# Fitting a minibinder to the strands of a flavin reductase-like protein

The target is a bacterial protein containing a flavin reductase-like domain, and the site poses a problem of mixed chemistry. Its strands present oily side chains, charged residues lie close by, and stretches of backbone are open to hydrogen bonding. A binder has to cover the nonpolar surface while satisfying polar groups that would otherwise be in water.

Target sequence: MIKPIDLDRAYRLLNIGATTLVSAAHEGDADIMAAAWATALDLTPCKATVVIDKSHYTRKLIEKSGFFALMIPTAAIAPIVMNLGTVSKNDNPRKLEECGTCLVTLPEYDMPLLEGCAAWIVFRVVPELHNQEAYDLFIGEAVAAFADDRVFVNGRWNFEEAPDDLRTLHYVAGGHFYTIGDALEVPASA

Starting binder, 65 residues: MRRYSLAYLMEAIREELPGEGYSDLAVAVMAHELQKLAIENGLEPEQFPPAIKYIKKLVKRVVRR

Predicted complex (target, then binder):
């Protein structure tokens, strides 16, 4: 079941190091791209960074709307993730339809959310114009979060009881992914 | 002021929209919106059905073929 996540715990959704998708929309236009360099920045309030090159269509939407979402895809949608990472809306206005996306819009923020992800976090951009211009780095403060309780259980990622196709993706190159592996436990006082 | 839990609101949405094919993500998004509307407008449960109908117009869903 998809559940809302308390914003005090939302940073944990990024602490898995998964391949991440960026969603943005503005005035009826929308885009989703794959991002390799997205990570948590702060706990409370939850903040994240993402690096988005100036050439990306998605970045134009973020700059206009002041919002973006980070989404954690599962193995079940790996082909969609691959398509989103290789097709540019600069070149194909029908990118989202042709990549096979199924979207649910969160109306409060006009934010498209992709079906088949394990987690979704919506961010308001924290304006840091030097970082954006010099380093293509966006900082966001979380305003909403959701996760699949089959793999995010009691505020933690847990894949032990879930179907394998709900495991997160970790992109290497050339269409090659690893999925998240089995848990390794380190005792607190060994 | 009462704040309805999102789990309660998700159940209310499922009861109002049975068999309409909304995904769990769509229901969770609708519950988020319903909670916001309920807080902002002081909605009581008797007012949820028309609010849910309004909200479903705003939320795109997977269209089954």
């Amino acid at each position: 079941m998809i559940k809302p996540i308390d914003l005090d715990r939302a940073y944990r959704l990024l602490n898995i190091g998964a391949t991440t998708l960026v969603s943005a929309a503005h005035e009826g236009d929308a885009d989703i791209m794959a991002a390799a360099w997205a990570t948590a920045l702060d706990l409370t309030p939850c903040k994240a960074t993402v690096v988005i090159d100036k050439s990306h269509y998605t970045r134009k939407l973020i700059e206009k709307s002041g919002f973006f979402a980070l989404m954690i895809p599962t193995a079940a949608i790996a082909p969609i993730v691959m398509n989103l990472g290789t097709v540019s809306k600069n070149d194909n206005p029908r990118k989202l339809e042709e990549c096979g996306t199924c979207l649910v819009t969160l109306p409060e923020y006009d934010m498209p959310l992709l079906e088949g992800c394990a987690a979704w976090i919506v961010f308001r951009v924290v304006p840091e114009l030097h970082n954006q211009e010099a380093y293509d780095l966006f900082i966001g403060e979380a305003v909403a979060a959701f996760a699949d309780d089959r793999v995010f259980v009691n505020g933690r990622w847990n894949f032990e009881e879930a179907p394998d196709d709900l495991r997160t993706l970790h992109y290497v190159a050339g269409g090659h992914f690893y999925t998240i592996g089995d848990a390794l436990e380190v005792p607190a006082s060994a | 002021m009462r704040r309805y839990s999102l789990a309660y609101l998700m159940e209310a949405i499922r009861e109002e929209l049975p068999g309409e094919g909304y995904s769990d993500l769509a229901v969770a998004v609708m519950a988020h919106e319903l909670q916001k509307l309920a807080i902002e407008n002081g909605l009581e449960p008797e007012q949820f059905p028309p609010a849910i109908k309004y909200i479903k117009k705003l939320v795109k869903r997977v269209v089954r073929r």

All structures and binding changes here come from a computational model, and none is measured.

At the start, the binder's second helix lies across the target's strands, its first helix meets the target's N-terminus, and the end of its third helix rests near target Pro107. Each step alters the binder and is compared with the reference, the best design up to that point.

## Step 1: serine 23 to tyrosine

For this binder, serine 23 to tyrosine is predicted to hinder binding. Ser23, in the loop before the second helix, hydrogen-bonds to target Glu115. Tyrosine gives up that bond and lies against target Cys102 and Glu115. Farther off, binder His32 loses its hold on target Leu106 and Glu108, and binder Leu58 leaves target Pro107, suggesting that the ring shifts how the binder sits. The starting design remains the reference.

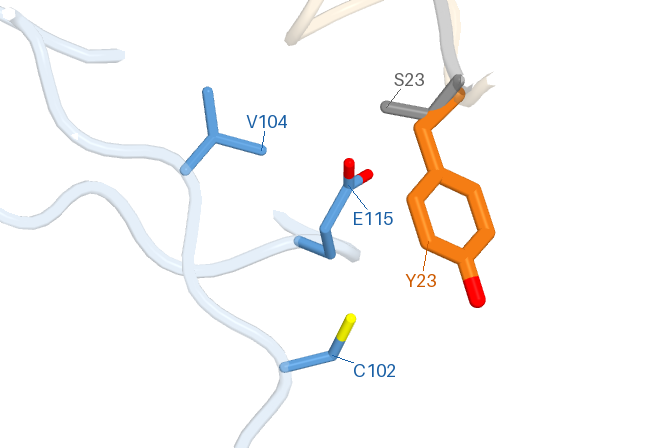
Serine 23 to tyrosine, with the old side chain in gray, the new one in orange, and target Cys102, Val104 and Glu115 in blue. In every panel, a dashed line is a polar contact in that particular model; only those that persist from model to model count as bonds in the text.

## Step 2: valine 62 to threonine

Valine 62 to threonine seems to help binding in the model. Val62, in the binder's C-terminal tail, only grazes target Cys102. Threonine settles against that cysteine, pairs backbone to backbone with target Leu103, and makes a further hydrogen bond to the Leu103 backbone. It keeps valine's branched shape while adding a hydroxyl, which plausibly suits the polar edge of a strand. This variant becomes the reference.

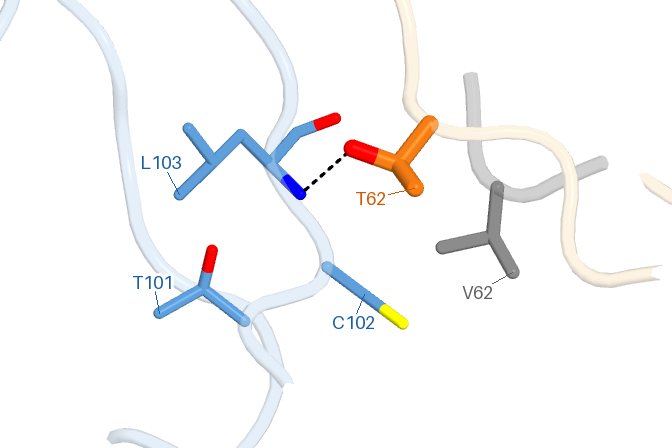
Valine 62 to threonine beside target Thr101, Cys102 and Leu103, with the old binder overlaid on the new pose.

## Step 3: serine 23 to valine, arginine 61 to asparagine

With serine 23 changed to valine and arginine 61 to asparagine, the binder is predicted to bind much more loosely. Valine touches target Glu115 but has no hydroxyl to bond with it. In the tail, Asn61 skims target Leu103 and Val104 just as arginine does. Binder Thr62 slips off target Cys102, while binder Lys36 gains a salt bridge to target Glu108. The missing serine bond echoes step 1, although the asparagine may share the blame. Neither change is kept.

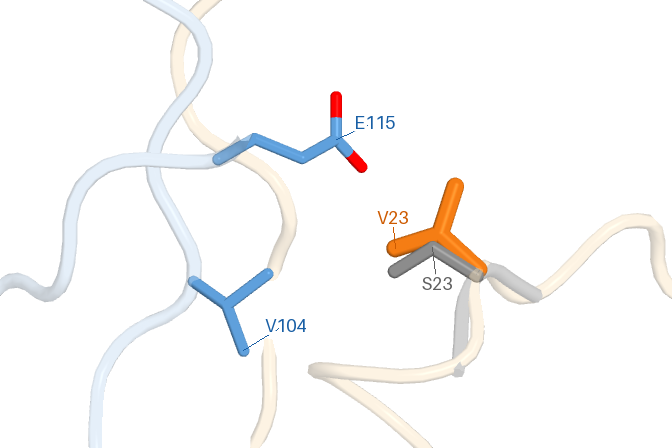
Serine 23 to valine, shown with target Val104 and Glu115.

## Step 4: lysine 36 to arginine

For this binder, lysine 36 to arginine hinders predicted binding. Lys36, on the second helix, rests against target Glu108, and arginine adds a salt bridge to that contact. In the tail, binder Arg64 picks up target Gly100 while Thr62 loses target Cys102. The contacts do not clearly explain the decline, but an exposed charge pair may be worth little, since water already solvates both partners well. Lysine stays.

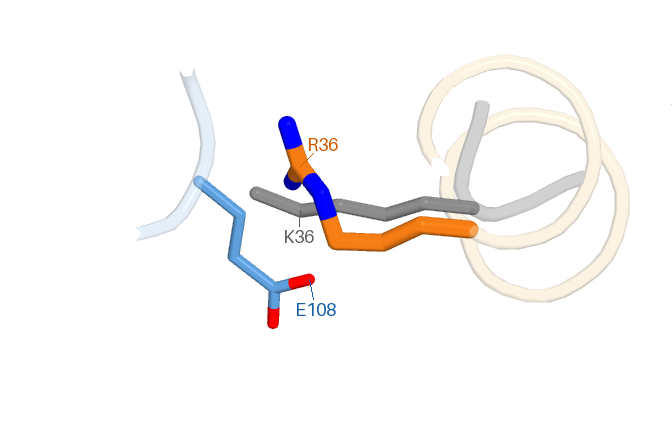
Lysine 36 to arginine next to target Glu108.

## Step 5: leucine 25 to lysine

Leucine 25 to lysine seems to hurt predicted binding badly. Leu25, near the start of the second helix, nestles among target Ile2, Val104, Leu113, Glu115 and Trp120. With lysine, the model cannot place the binder reliably, so there are no new contacts to read. Burying a charge in this largely oily pocket is probably too costly, even with a glutamate at its rim. The reference is unchanged.

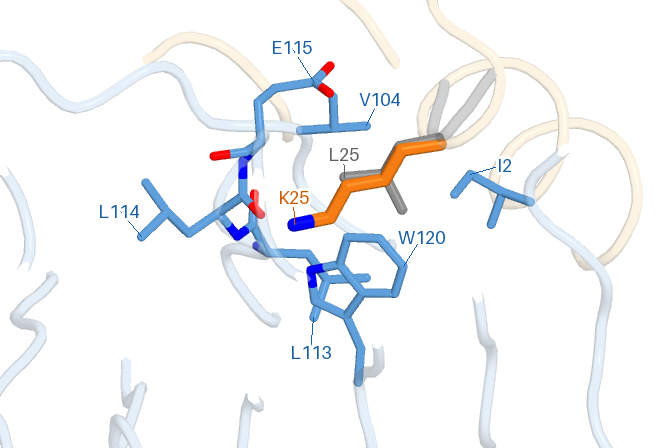
Leucine 25 to lysine, overlaid on the earlier pose among target Ile2, Val104, Leu113, Glu115 and Trp120.

## Step 6: methionine 10 to glutamine, histidine 32 to tryptophan, valine 63 to proline

Once methionine 10 becomes glutamine, histidine 32 tryptophan and valine 63 proline, the binder is expected to bind more tightly. On the first helix, Gln10 replaces methionine's faint contact with target Ile2 and Pro4 with a hydrogen bond to the Ile2 backbone. On the second, Trp32 keeps histidine's contacts with target Leu106 and Phe146 and its bond to Glu108, and also reaches Ala144. The larger ring offers more nonpolar surface while still carrying an NH donor.

In the tail, Pro63 rests on target Cys102, where valine has no lasting contact. Binder Thr62 gives up that cysteine and its extra bond to the target Leu103 backbone. Any of the changes could drive the gain, and all pass into the new reference.

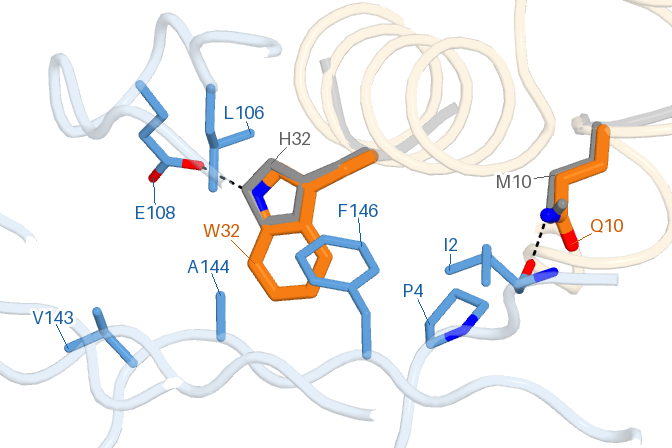
Histidine 32 to tryptophan and methionine 10 to glutamine, with target Ile2, Pro4, Leu106, Glu108, Ala144 and Phe146.

## Step 7: leucine 25 to tyrosine

For this binder, leucine 25 to tyrosine is predicted to hinder binding severely. Leucine's fit between target Ile2, Val104, Leu113 and Trp120 gives way to a complex with no dependable arrangement. Tyrosine is uncharged, so charge cannot be the pocket's only objection. Its rigid ring and hydroxyl are likely too long or too polar for the space. Leucine is retained.

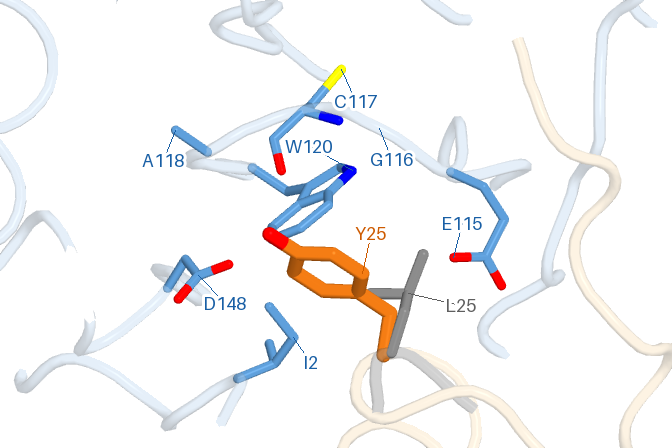
Leucine 25 to tyrosine, overlaid on the earlier pose near target Ile2, Glu115, Gly116 and Trp120.

## Step 8: leucine 6 to aspartate, alanine 7 to aspartate

Changing both leucine 6 and alanine 7 to aspartate seems to help binding in the model. On the first helix, Asp6 keeps leucine's contact with target Pro4, and Asp7 forms a salt bridge to target Lys3 where alanine has no steady partner. Binder Gln10 now touches target Met1, and Trp32 reaches target Pro4. Meanwhile binder Ala28 and Glu33 stop packing against target Phe146 and Glu108, respectively.

Acidic residues plausibly suit the lysine here, and aspartate is also generally comfortable near the start of a helix. The separate contributions are unknown, and the pair enters the reference together.

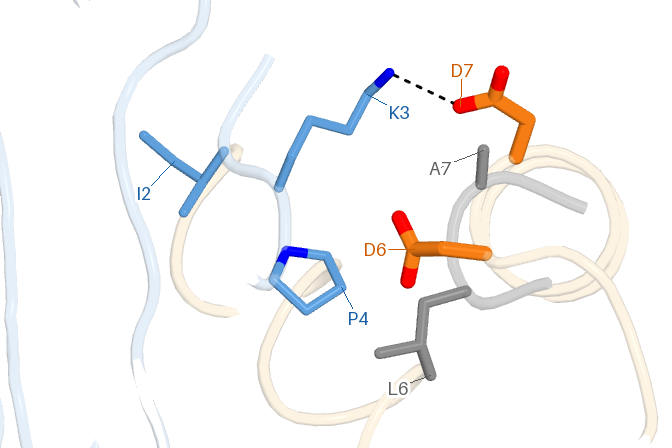
Leucine 6 and alanine 7 to aspartate, facing target Ile2, Lys3 and Pro4.

## Step 9: aspartate 6 to glutamate, valine 59 to phenylalanine, proline 63 to leucine

Once aspartate 6 becomes glutamate, valine 59 phenylalanine and proline 63 leucine, the modelled binder binds far more loosely. Glu6 touches target Lys3 as well as Pro4. Phe59, just past the third helix, adds target Val104 to valine's contact with Pro107, and Leu63 moves from target Cys102 to Val104.

However, the reference's backbone hydrogen bonds from binder Lys60 to target Thr105 and from binder Thr62 to target Leu103 both disappear. The bulkier tail residues may pry the chain off the strand, though no single change is isolated. The reference stands.

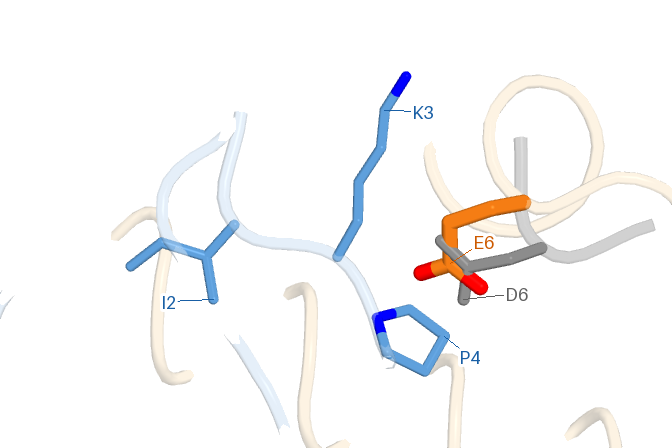
Aspartate 6 to glutamate beside target Ile2, Lys3 and Pro4.

## Step 10: aspartate 7 to glycine, valine 59 to arginine

For this binder, aspartate 7 to glycine with valine 59 to arginine strongly hinders predicted binding. Glycine forfeits the salt bridge to target Lys3 and only brushes Met1. Arg59 trades valine's packing on target Pro107 for glancing contact with Val104, Thr105 and Pro107. The tail's backbone bonds to target Thr105 and Leu103 vanish again, and binder Trp32 touches target Glu108 without bonding to it. Either change could be costly, but both large replacements for Val59 coincide with an unpaired tail. The variant is dropped.

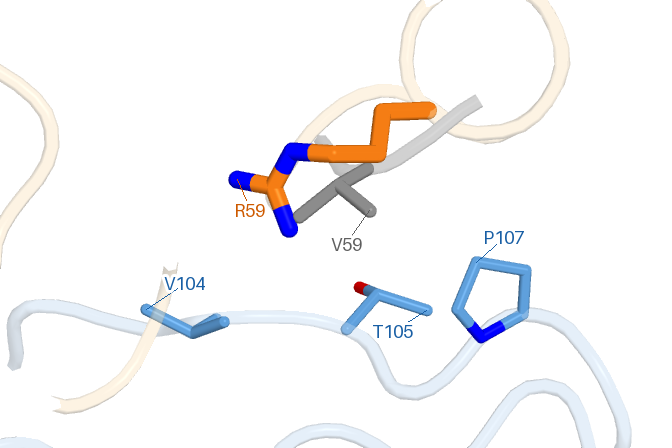
Valine 59 to arginine, with target Val104, Thr105 and Pro107.

## Step 11: aspartate 7 to glutamate, leucine 25 to aspartate

Aspartate 7 to glutamate with leucine 25 to aspartate seems to hurt binding greatly in the model. Glu7 keeps the charge but loses the bridge to target Lys3. Asp25 still touches target Glu115 and Trp120 and bonds to the Gly116 backbone, but it abandons Ile2, Val104 and Leu113 and brings its negative charge close to that of Glu115.

Binder Val29 gains contact with target Trp120, while binder Gln10, Trp32 and Glu33 lose their hydrogen bonds to the target. Given the earlier results at position 25, losing leucine is probably a major cause. Both changes are discarded.

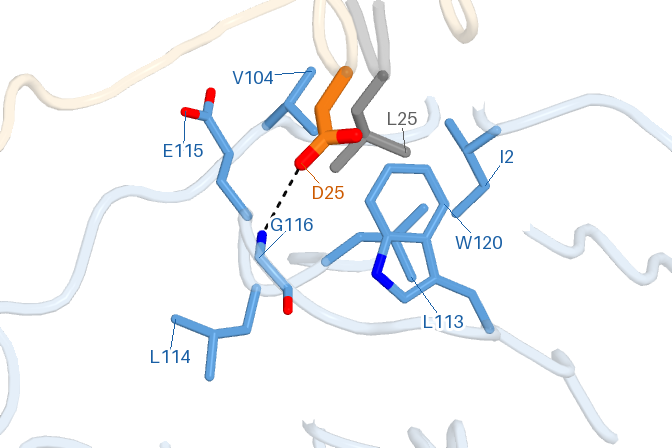
Leucine 25 to aspartate among target Ile2, Val104, Leu113, Glu115, Gly116 and Trp120.

## Step 12: alanine 12 to valine, threonine 62 to tyrosine, proline 63 to valine

With alanine 12 changed to valine, threonine 62 to tyrosine and proline 63 to valine, the binder is expected to bind more loosely. Position 12, on the first helix, makes no stable target contact either way. Tyr62 loses threonine's backbone pairing with target Leu103 and only skims Leu103 and Thr105, while Val63 lets go of target Cys102. A loosened tail is the likeliest explanation, and the reference is kept.

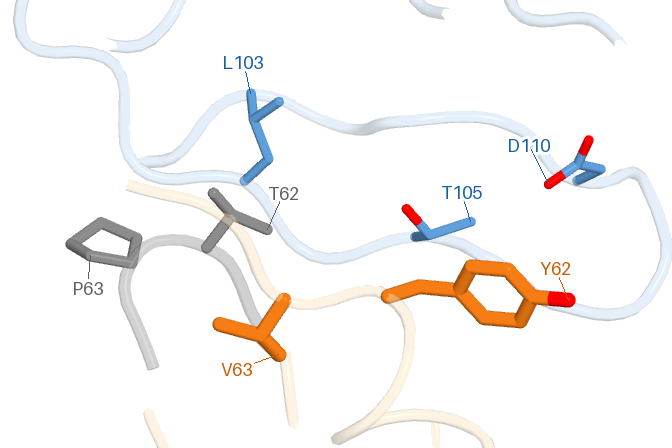
Threonine 62 to tyrosine and proline 63 to valine near target Leu103, Thr105 and Asp110, with the old binder overlaid on the new pose.

## Step 13: serine 23 to histidine, valine 29 to glutamine

For this binder, serine 23 to histidine with valine 29 to glutamine is predicted to hinder binding sharply. In the reference, Ser23 bonds to target Glu115, and Val29 on the second helix covers target Val104 and Leu106. The variant has no trustworthy docked position. A polar amide would suit that oily patch poorly, and histidine may crowd the serine's place, but the effects cannot be separated. Neither is carried forward.

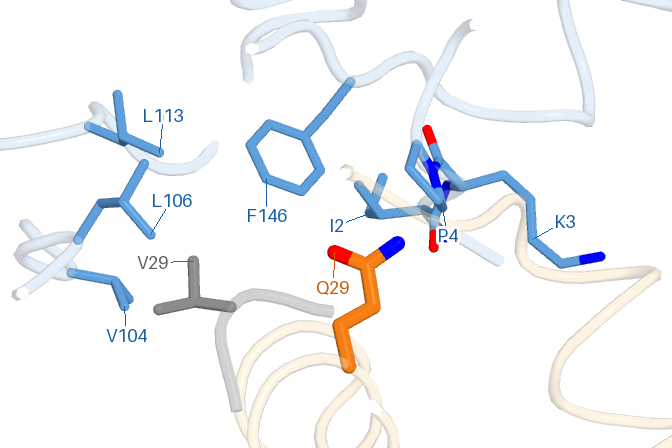
Valine 29 to glutamine, overlaid on the earlier pose near target Ile2, Pro4, Val104, Leu106, Leu113 and Phe146.

## Step 14: lysine 36 to arginine

On the present reference, lysine 36 to arginine seems not to matter for predicted binding. As in step 4, arginine keeps lysine's contact with target Glu108 and adds a salt bridge, this time without changes elsewhere. The bridge brings no net benefit in either setting, which suggests that the earlier decline depended on the rest of that design. Lysine remains.

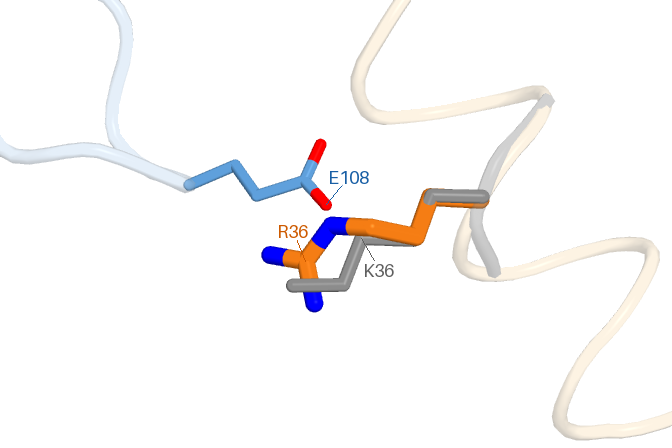
Lysine 36 to arginine, shown with target Glu108.

## Step 15: arginine 61 to isoleucine

Once arginine 61 becomes isoleucine, the binder is predicted to bind about as before. Both side chains make only slight contact with target Leu103 and Val104, although binder Glu33 regains its packing on target Glu108. Position 61 appears too weakly engaged for a nonpolar residue to pay off. The reference keeps arginine.

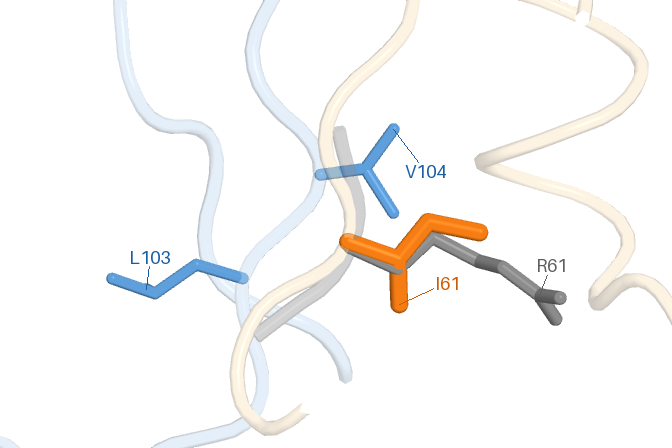
Arginine 61 to isoleucine beside target Leu103 and Val104.

## The resulting design

The best design overall is the one from step 8, which differs from the start at Asp6, Asp7, Gln10, Trp32, Thr62 and Pro63. It is predicted to bind far better than the starting binder, and its modelled interface is confident.

Final sequence: MRRYSDDYLQEAIREELPGEGYSDLAVAVMAWELQKLAIENGLEPEQFPPAIKYIKKLVKRTPRR

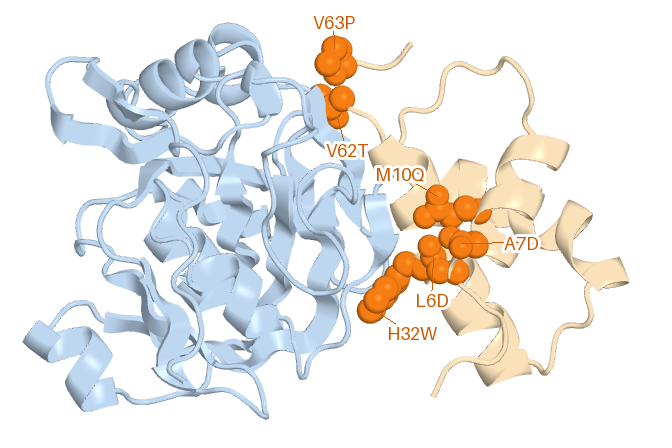
The whole final complex, with the target in pale blue, the binder in pale orange, and side chains that differ from the start as orange spheres.

## What this target wants from a binder

The predictions favor a nonpolar center on the binder's second helix. Leu25 fills the pocket formed by target Ile2, Val104, Leu113 and Trp120, and every design with a charged or aromatic residue there fares far worse. Val29 covers target Val104 and Leu106. Trp32, adopted alongside other changes, lays a broad ring over target Pro4, Leu106, Ala144 and Phe146 while bonding to Glu108.

Around that center, the favored designs place polar groups precisely: binder Ser23 at target Glu115, Gln10 at the target Ile2 backbone, and Asp7, beside Asp6, at target Lys3. In the tail they use compact residues, Val59, Thr62 and Pro63, with the backbone of binder Lys60 and Thr62 paired to target Thr105 and Leu103. Threonine 62 is the one gain traced to a single change.

The predictions argue against replacing Leu25 or Ser23 and, less directly, against a polar residue at 29 or bulk at 59, 62 and 63. Arginine at 36 and isoleucine at 61 offer no computed gain. Added side-chain contact is not favored when it comes at the expense of the central pocket or the tail's backbone pairing.